The target is a GSKIP domain-containing protein from Bdelloidea.

Target sequence: MNERSGEQGDFLAEAQLAINDVGDGIVAEKNLSKRLNNPDDMSTGYINIKSNSNKEYCIELSLKGYRIVGYHFDDNNQPSNIYYESLQALLTNESKSYVNSFAESLQQKLFATKHQLEQDQDNDDDDDDDKDHNSNSDKQNKE

Starting antibody Fv, with VH and VL each numbered sequentially: VH: EVQLVESGGGLVQPGGSLRLSCAASGFTFSSSVMSWVRQAPGKGLEWVSLIYDDGSANYADSVKGRFIISRDNSKNTLYLQMNSLRAEDTAVYYCARVAFLFSLSVWGQGTTVTVSS VL: DIQLTQSPSFLSASVGDRVTITCRASQGNGTPVAWYQQKPGKAPKLLIYGNTKLQSGVPSRFSGSGSGTEFKLTISSLQPEDFATYYCQQVNDDDRLTFGQGTRLEIK

Here is the predicted structure of the unmutated complex.
């Protein structure tokens, strides 16, 4: 019973861990579906994601991995046949808004690190680490 | 504690039948996907079969039509009915719980089946 | 069906060595790999799932990598208890499992 509670959390626990690994600023909303999840049935887990462009996804977690099952919160009526091994892989492939928000978050972290190093050191800030700058700037500006 | 305990192995003649059991404890068996994996002496692991919580099942080609996986959720027990046994079915048979991405997270100790004239 | 080929099939190494075992799938379908350790007379033990995810209770010296058709298990500093046989495993499109042939790791 006690291991069942920890094991019962395998897909719910995996889903919660996956949600926790998505930074709050990278999506507008993330939660476990209260309507679709059944705490007595560990065979599936359901995740709601709202992107920063306000697109919604309902995502099923199962033995097969993560897949989109709907395009509104708590909607499992449009299951995809495409599975991903992680929530991040799914969002990277299915949400341009997620990719853009993730890239902006990374640039912000690199800027903060550079700023901290400049406060601690005199010199030699190589702040040109912008290969994403060349490849993504047009799309980021159009979003 | 999560445990799986196999039983029912033994010596059987070619063409015979044997039923293996796997007693499960420490987790909700009725919602779990379960599998059998075997290992011939001195050889590697070979997947045999799996069964979903709803009773649907998949089999390796080498055993399809001869082996039947089943479950009794009221007894927390997984079964493997082995019919028309052959010498190449000689192995240690493990039961396992199937977890995320079809990983086998929990294994029993195994039970030995010997098919010999 | 996918066939998994491990290399090497046999490896001799010393305590403290870094060891890498490769698993190659005959075709890629995006399906991740799991890795298992088996000691003589014992059941296998799950080490890695989803290519890179460390199973609970497994030492951090074990790591997994790879995608597509090539996957690797790395032990960063070999310990005496790591001498065992290692297997990779994948699932195909019909929810059927396949194991590699195994890699036996022995003390030098």
């Amino acid at each position: 019973m006690n291991e069942r509670s920890g094991e019962q959390g395998d897909f719910l626990a995996e889903a919660q861990l996956a949600i926790n690994d998505v930074g709050d600023g990278i999506v507008a909303e993330k939660n476990l579906s209260k309507r679709l999840n059944n705490p007595d049935d560990m065979s599936t887990g359901y995740i709601n994601i709202k992107s920063n462009s306000n697109k919604e996804y309902c995502i099923e977690l199962s033995l097969k991995g993560y897949r989109i099952v709907g395009y509104h919160f708590d909607d499992n009526n449009q299951p995809s046949n495409i599975y991903y091994e992680s929530l991040q892989a799914l969002l990277t492939n299915e949400s341009k808004s997620y990719v853009n928000s993730f890239a902006e978050s990374l640039q912000q972290k690199l800027f903060a690190t550079k700023h901290q190093l400049e406060q601690d050191q005199d010199n030699d800030d190589d702040d040109d680490d912008d290969k994403d700058h060349n490849s993504n700037s047009d799309k980021q500006n159009k979003e | 504690e999560v445990q799986l305990v196999e039983s029912g192995g033994g010596l059987v003649q070619p063409g015979g039948s044997l039923r293996l059991s796997c007693a499960a404890s420490g987790f909700t068996f009725s919602s779990s996907v379960m599998s059998w994996v075997r290992q011939a002496p001195g050889k590697g692991l070979e997947w045999v079969s799996l069964i979903y919580d709803d009773g649907s099942a998949n089999y390796a080609d080498s055993v399809k039509g001869r082996f039947i996986i089943s479950r009794d959720n009221s007894k927390n027990t997984l079964y493997l009915q082995m019919n028309s046994l052959r010498a190449e079915d000689t192995a240690v048979y493990y039961c396992a719980r199937v977890a995320f991405l079809f990983s086998l997270s929990v294994w029993g100790q195994g039970t030995t089946v010997t098919v010999s004239s | 069906d996918i066939q998994l080929t491990q290399s090497p099939s046999f490896l001799s190494a010393s305590v403290g060595d870094r060891v890498t075992i490769t698993c190659r799938a005959s075709q890629g379908n995006g399906t991740p790999v799991a890795w298992y350790q088996q000691k003589p007379g014992k059941a296998p033990k799950l080490l890695i799932y989803g290519n890179t995810k460390l199973q609970s209770g497994v030492p951090s010296r074990f790591s997994g990598s790879g995608s597509g058709t090539e996957f690797k298990l790395t032990i960063s500093s070999l310990q005496p208890e790591d001498f065992a046989t290692y297997y990779c495993q994948q699932v195909n499109d019909d929810d059927r499992l396949t194991f590699g042939q195994g890699t036996r790791l022995e003390i030098k």

All structures, gains, losses and neutral outcomes described here are computed rather than measured.

## Design 1: VL Asp95

Serine in place of VL Asp95 gives a large predicted loss. This CDR-L3 aspartate forms a salt bridge with target Lys64, whereas the serine design has no reliable modelled pose. Serine is short and uncharged, so losing the charge pair is a plausible cause.

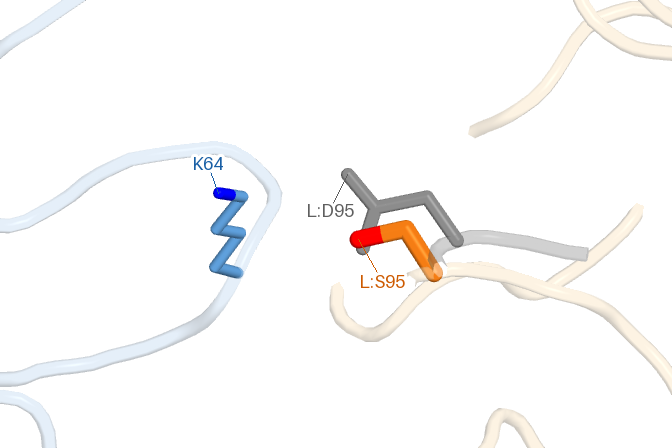
Serine in place of VL Asp95 near target Lys64, with the old side chain in gray, the new one in orange and the target in blue. These views use one predicted model apiece and draw its polar contacts as dashes; some don't hold up in repeat predictions, and the text doesn't count them.

## Design 2: VH Leu101

With asparagine in place of VH Leu101, the antibody is much less likely to bind, by the model. The CDR-H3 leucine rests against target Glu85 and makes a backbone-to-backbone hydrogen bond with target Leu63. Asparagine leaves the model unable to place the antibody with confidence. Although similar in size, it is polar and may pack poorly here.

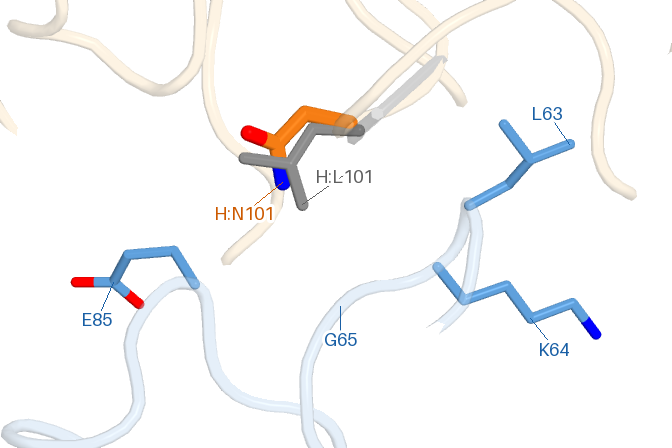
Asparagine in place of VH Leu101, overlaid on the baseline pose beside target Leu63, Lys64, Gly65 and Glu85.

## Design 3: VH Asp53

Threonine in place of VH Asp53 is computed to be favorable. The aspartate, in CDR-H2, only grazes target Ser43, and threonine has no consistent target contact. The pose shifts and the salt bridge from VH Arg97 to target Glu7 is lost, so the contacts do not explain the gain. This design becomes the baseline.

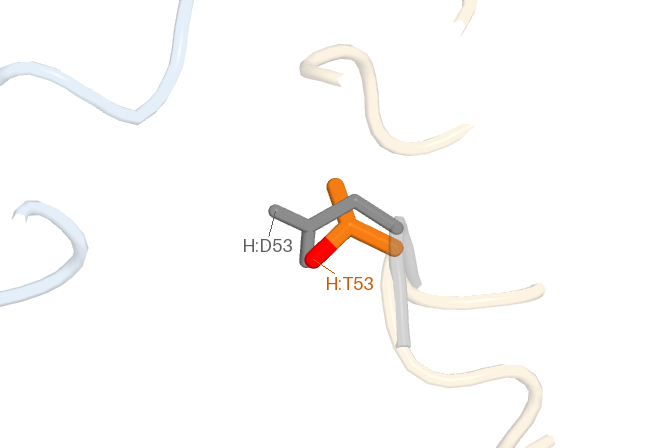
Threonine in place of VH Asp53, with the old binder overlaid on the new pose and no target residue near enough to draw.

## Design 4: VL Lys53

Glutamate in place of VL Lys53 is expected to reduce affinity sharply. The CDR-L2 lysine lies against target Glu85, and no dependable pose emerges after the edit. Reversing the charge would bring acidic side chains together, which suggests repulsion. Lysine stays.

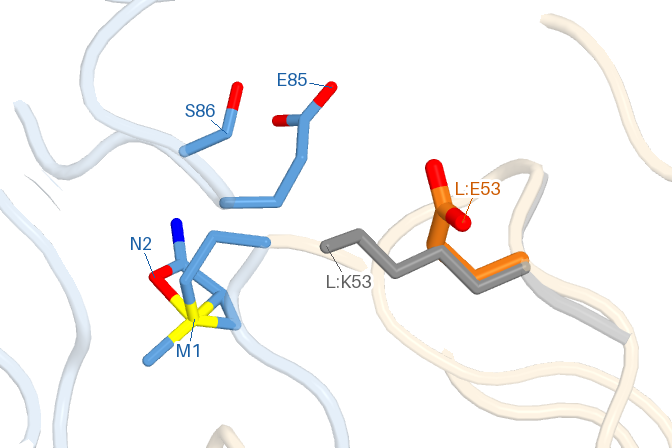
Glutamate in place of VL Lys53, overlaid on the baseline pose near target Met1, Asn2, Glu85 and Ser86.

## Design 5: VH Ala99

Glycine in place of VH Ala99 brings a predicted loss. Alanine lightly touches target Gln8 and Leu63, while glycine keeps only the Leu63 contact, in a shifted pose. Removing the methyl group may cost some packing and make CDR-H3 more flexible. The baseline keeps alanine.

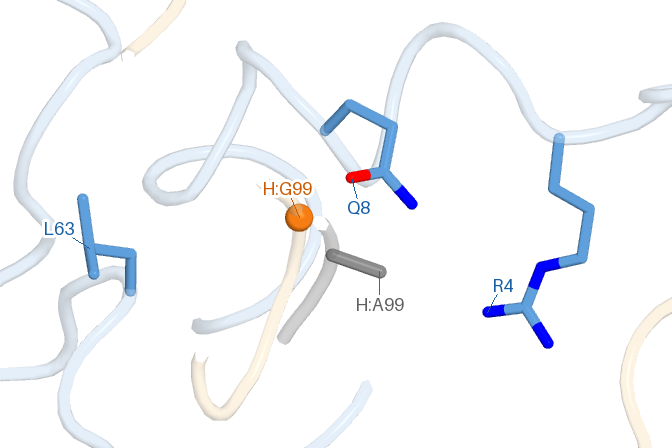
Glycine in place of VH Ala99, with target Arg4, Gln8 and Leu63.

## Design 6: VL Asp95

Glutamate in place of VL Asp95 is computed to be strongly unfavorable. Where aspartate pairs with target Lys64, glutamate yields no trustworthy pose despite carrying the same charge. Together with the serine result, this suggests that the site needs both a negative charge and the shorter reach of aspartate, which is retained.

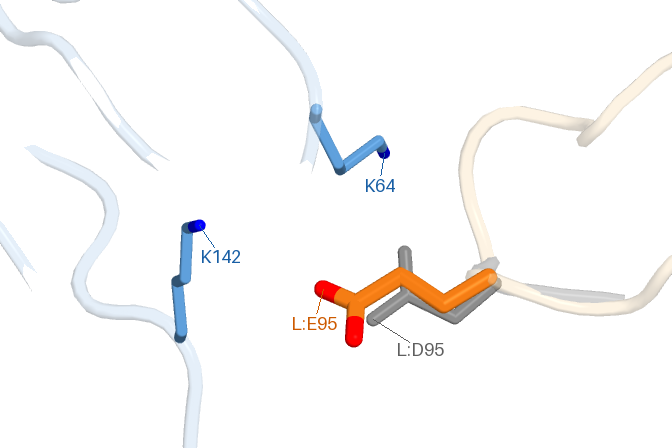
Glutamate in place of VL Asp95, overlaid on the baseline pose with target Lys64 and Lys142.

## Design 7: VL Gly30

Arginine in place of VL Gly30 is expected to enhance affinity. Glycine has no persistent contact with the target, but arginine forms a backbone-to-backbone hydrogen bond with target Tyr83. Because this bond does not use the charged side chain, the benefit may come from a less flexible CDR-L1 holding its backbone in position. Arg30 joins VH Thr53 in the baseline.

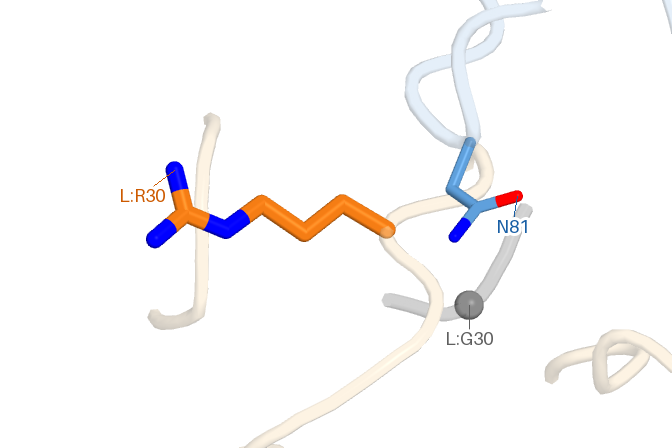
Arginine in place of VL Gly30, beside target Asn81.

## Design 8: VL Asp95

Serine in place of VL Asp95, now on the updated baseline, again produces a large predicted loss. The starting point still has the salt bridge to target Lys64, and the serine design again lacks a credible pose. VH Thr53 and VL Arg30 apparently cannot compensate for the missing aspartate.

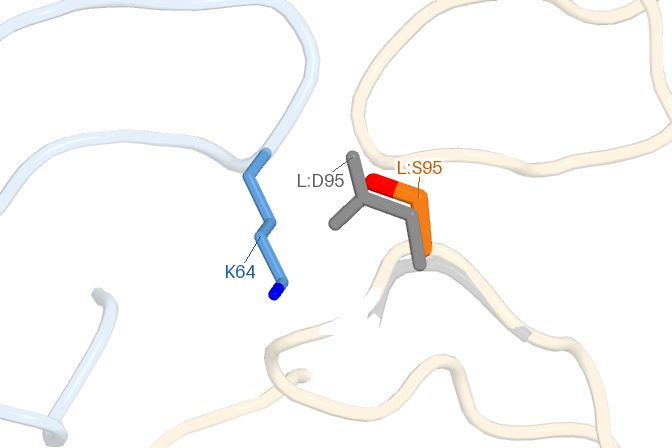
Serine in place of VL Asp95, overlaid on the baseline pose next to target Lys64.

## Design 9: VH Ser105

With aspartate in place of VH Ser105, binding is less likely, by the model. This CDR-H3 serine has no regular target contact, whereas aspartate hydrogen-bonds to target Ser5. VH Ser32 also gains a hydrogen bond to the backbone of target Gly6, and VH Ala99 packs against Ser5.

These added contacts do not account for a loss. One possibility is that a negative charge is poorly suited to a target segment containing Glu3 and Glu7. The edit is dropped.

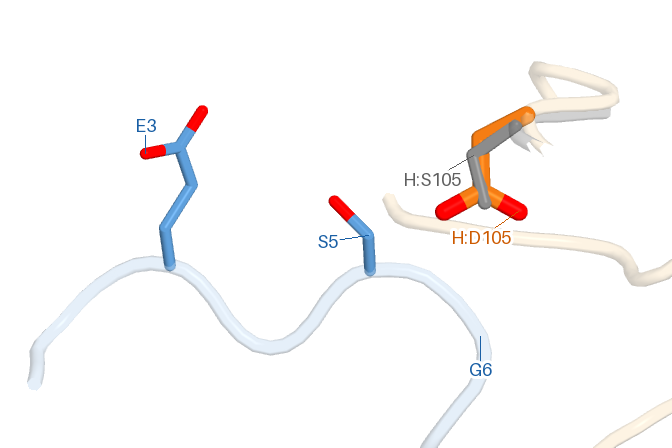
Aspartate in place of VH Ser105, with target Glu3, Ser5 and Gly6.

## Design 10: VH Val33

A large predicted loss follows from asparagine in place of VH Val33. The CDR-H1 valine packs against target Gln8 and Leu63, but asparagine merely brushes Leu63. The backbone hydrogen bonds from VH Ser31 to target Gln8 and from VL Arg30 to target Tyr83 also disappear. Asparagine probably fits the leucine surface poorly, with effects that spread across the interface. Valine remains.

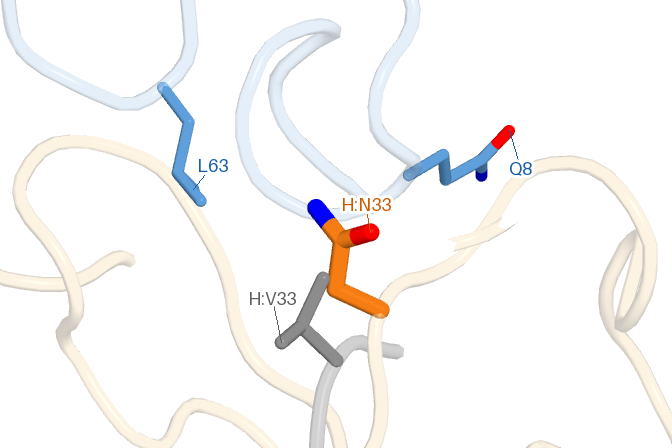
Asparagine in place of VH Val33, near target Gln8 and Leu63.

## Design 11: VH Ser103

Lysine in place of VH Ser103 gives a predicted gain. Serine makes no lasting contact from this CDR-H3 position, while the longer, positively charged lysine forms a salt bridge with target Glu7. Elsewhere, VL Arg30 adds a backbone hydrogen bond with target Asn81, and VH Val33 stops packing against target Gln8. The new charge pair is the likeliest source of the gain, and Lys103 is carried into the baseline.

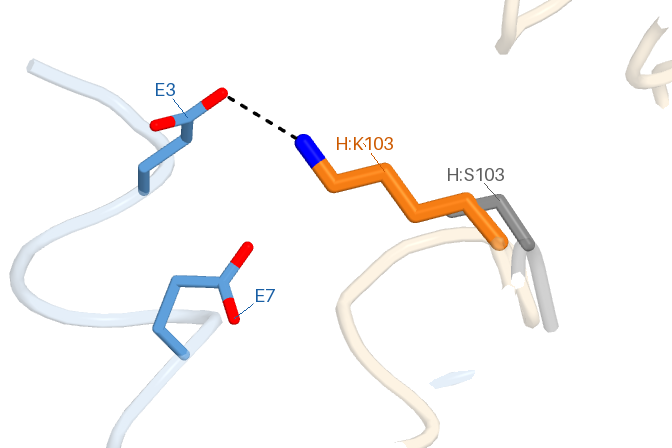
Lysine in place of VH Ser103, with target Glu3 and Glu7.

## Design 12: VH Val33

Threonine in place of VH Val33 is computed to be roughly neutral. Both residues pack against target Leu63. Unlike asparagine, threonine shares valine's branching at the beta carbon, so shape appears to matter more here than being entirely nonpolar. The baseline keeps valine.

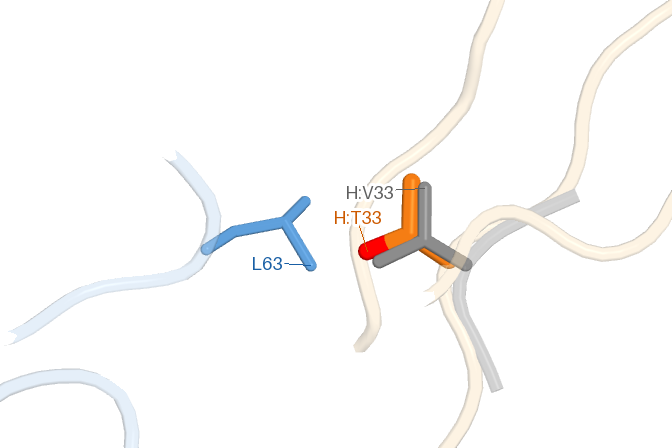
Threonine in place of VH Val33, beside target Leu63.

## Design 13: VH Phe102

Leucine in place of VH Phe102 is expected to reduce affinity. Either side chain packs against target Leu63 and Lys64, and with leucine, VL Asn29 gains contact with target Ile82. However, the salt bridge from VH Arg97 to target Glu7, present again in the baseline, is lost. So are the hydrogen bonds from the backbones of VL Arg30 and VL Asn92 to target Asn81 and Lys64, respectively.

The broad aromatic ring may seat CDR-H3 in a way that supports these other contacts. Phenylalanine is kept.

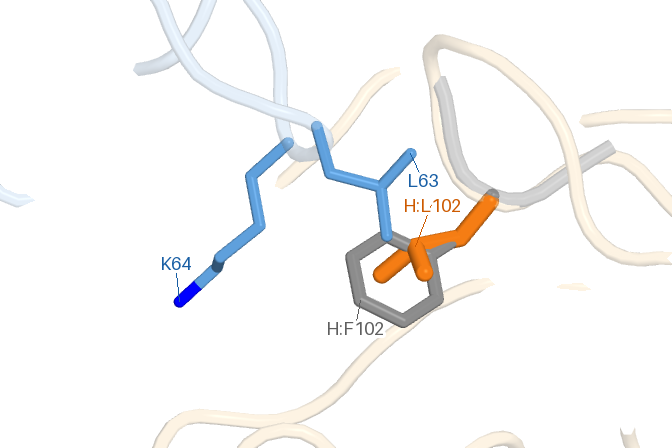
Leucine in place of VH Phe102, with target Leu63 and Lys64.

## Design 14: VH Leu101

Threonine in place of VH Leu101 is computed to be unfavorable. It preserves the backbone hydrogen bond with target Leu63 and the packing against target Glu85. In addition, VH Val33 regains contact with target Gln8, and the VL Asp93 backbone bonds to target Lys64. The contacts alone leave the loss unexplained, but the threonine and asparagine results both fit a preference for a sizeable nonpolar side chain. Leucine stays.

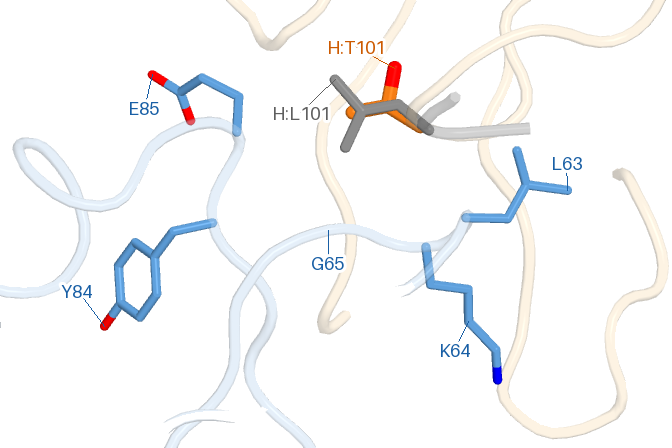
Threonine in place of VH Leu101, among target Leu63, Lys64, Gly65, Tyr84 and Glu85.

## Design 15: VL Arg30

Glycine in place of VL Arg30 restores the starting residue and makes binding less likely, by the model. The backbone hydrogen bonds with target Asn81 and Tyr83 vanish, leaving glycine without a stable contact. VL Thr31 trades target Tyr83 for Lys64, and VH Arg97 loses its salt bridge to target Glu7. The reversal supports the idea that arginine helps hold CDR-L1 against the target, and it remains in the baseline.

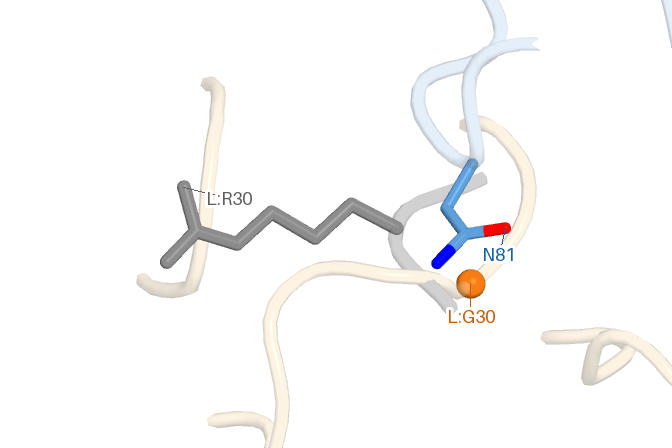
Glycine in place of VL Arg30, near target Asn81.

## Design 16: VL Thr31

Glutamine in place of VL Thr31 results in a predicted loss. Threonine packs against target Tyr83, which glutamine hardly reaches in the shifted pose. VL Arg30 loses its backbone bonds with target Asn81 and Tyr83, and VH Phe100 loses contact with target Leu63.

New contacts form from VH Ser31 to the target Gln8 backbone, from VH Arg97 to target Glu3 and from VH Val98 to Leu63, but they seem not to compensate. Compact threonine probably positions CDR-L1 better than long, flexible glutamine, and the baseline is unchanged.

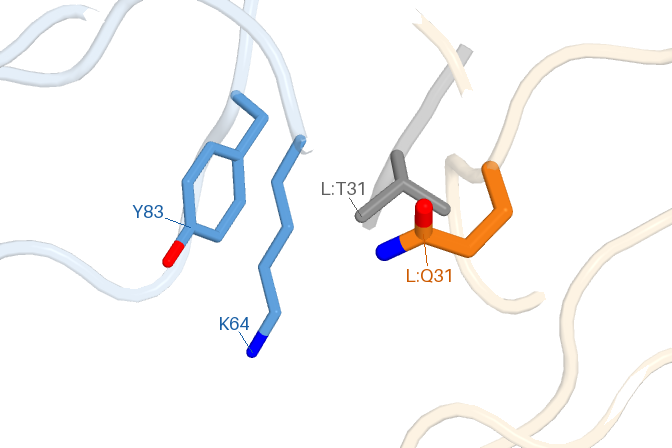
Glutamine in place of VL Thr31, with target Lys64 and Tyr83.

## The final design

The best design overall is Design 11, which carries threonine in place of VH Asp53, lysine in place of VH Ser103 and arginine in place of VL Gly30. It shows a large predicted gain over the starting antibody, and its interface is modelled with confidence.

Final sequence: VH: EVQLVESGGGLVQPGGSLRLSCAASGFTFSSSVMSWVRQAPGKGLEWVSLIYTDGSANYADSVKGRFIISRDNSKNTLYLQMNSLRAEDTAVYYCARVAFLFKLSVWGQGTTVTVSS VL: DIQLTQSPSFLSASVGDRVTITCRASQGNRTPVAWYQQKPGKAPKLLIYGNTKLQSGVPSRFSGSGSGTEFKLTISSLQPEDFATYYCQQVNDDDRLTFGQGTRLEIK

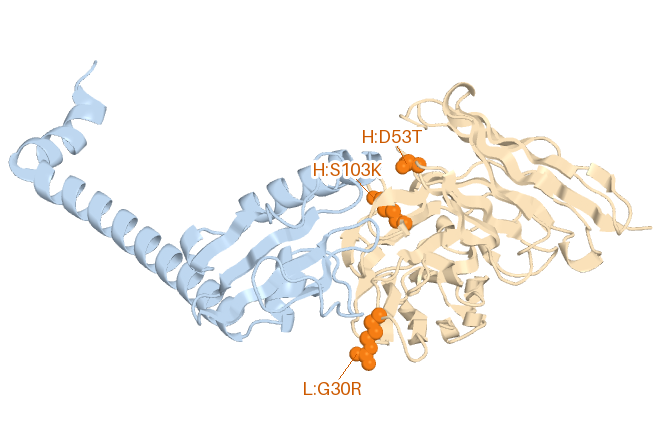
The final complex, with the target in pale blue, the binder in pale orange and the side chains that differ from the start as orange spheres.

## What the target wants from a binder

The predictions favor nonpolar packing around target Leu63, supplied by a beta-branched residue at VH 33, leucine at VH 101 and an aromatic ring at VH 102. VH Phe100, never edited here, covers target Gly6, Phe11, Leu61, Leu63, Gly65 and Tyr66. Alanine is preferred to glycine at VH 99.

Around this center, the model favors matched charges: aspartate at VL 95 for target Lys64, VH Arg97 and Lys103 for target Glu7, and lysine at VL 53 beside target Glu85. Along the target loop from Asn81 to Glu85, it favors the backbone bonds of VL Arg30 and the close packing of VL Thr31 and Pro32. Threonine is preferred to aspartate at VH 53, though no direct contact explains why.

The predictions argue against serine or even glutamate at VL 95, acidic residues at VL 53 or VH 105, asparagine at VH 33 and polar replacements for VH Leu101. They also disfavor leucine at VH 102, glycine at VL 30 and glutamine at VL 31.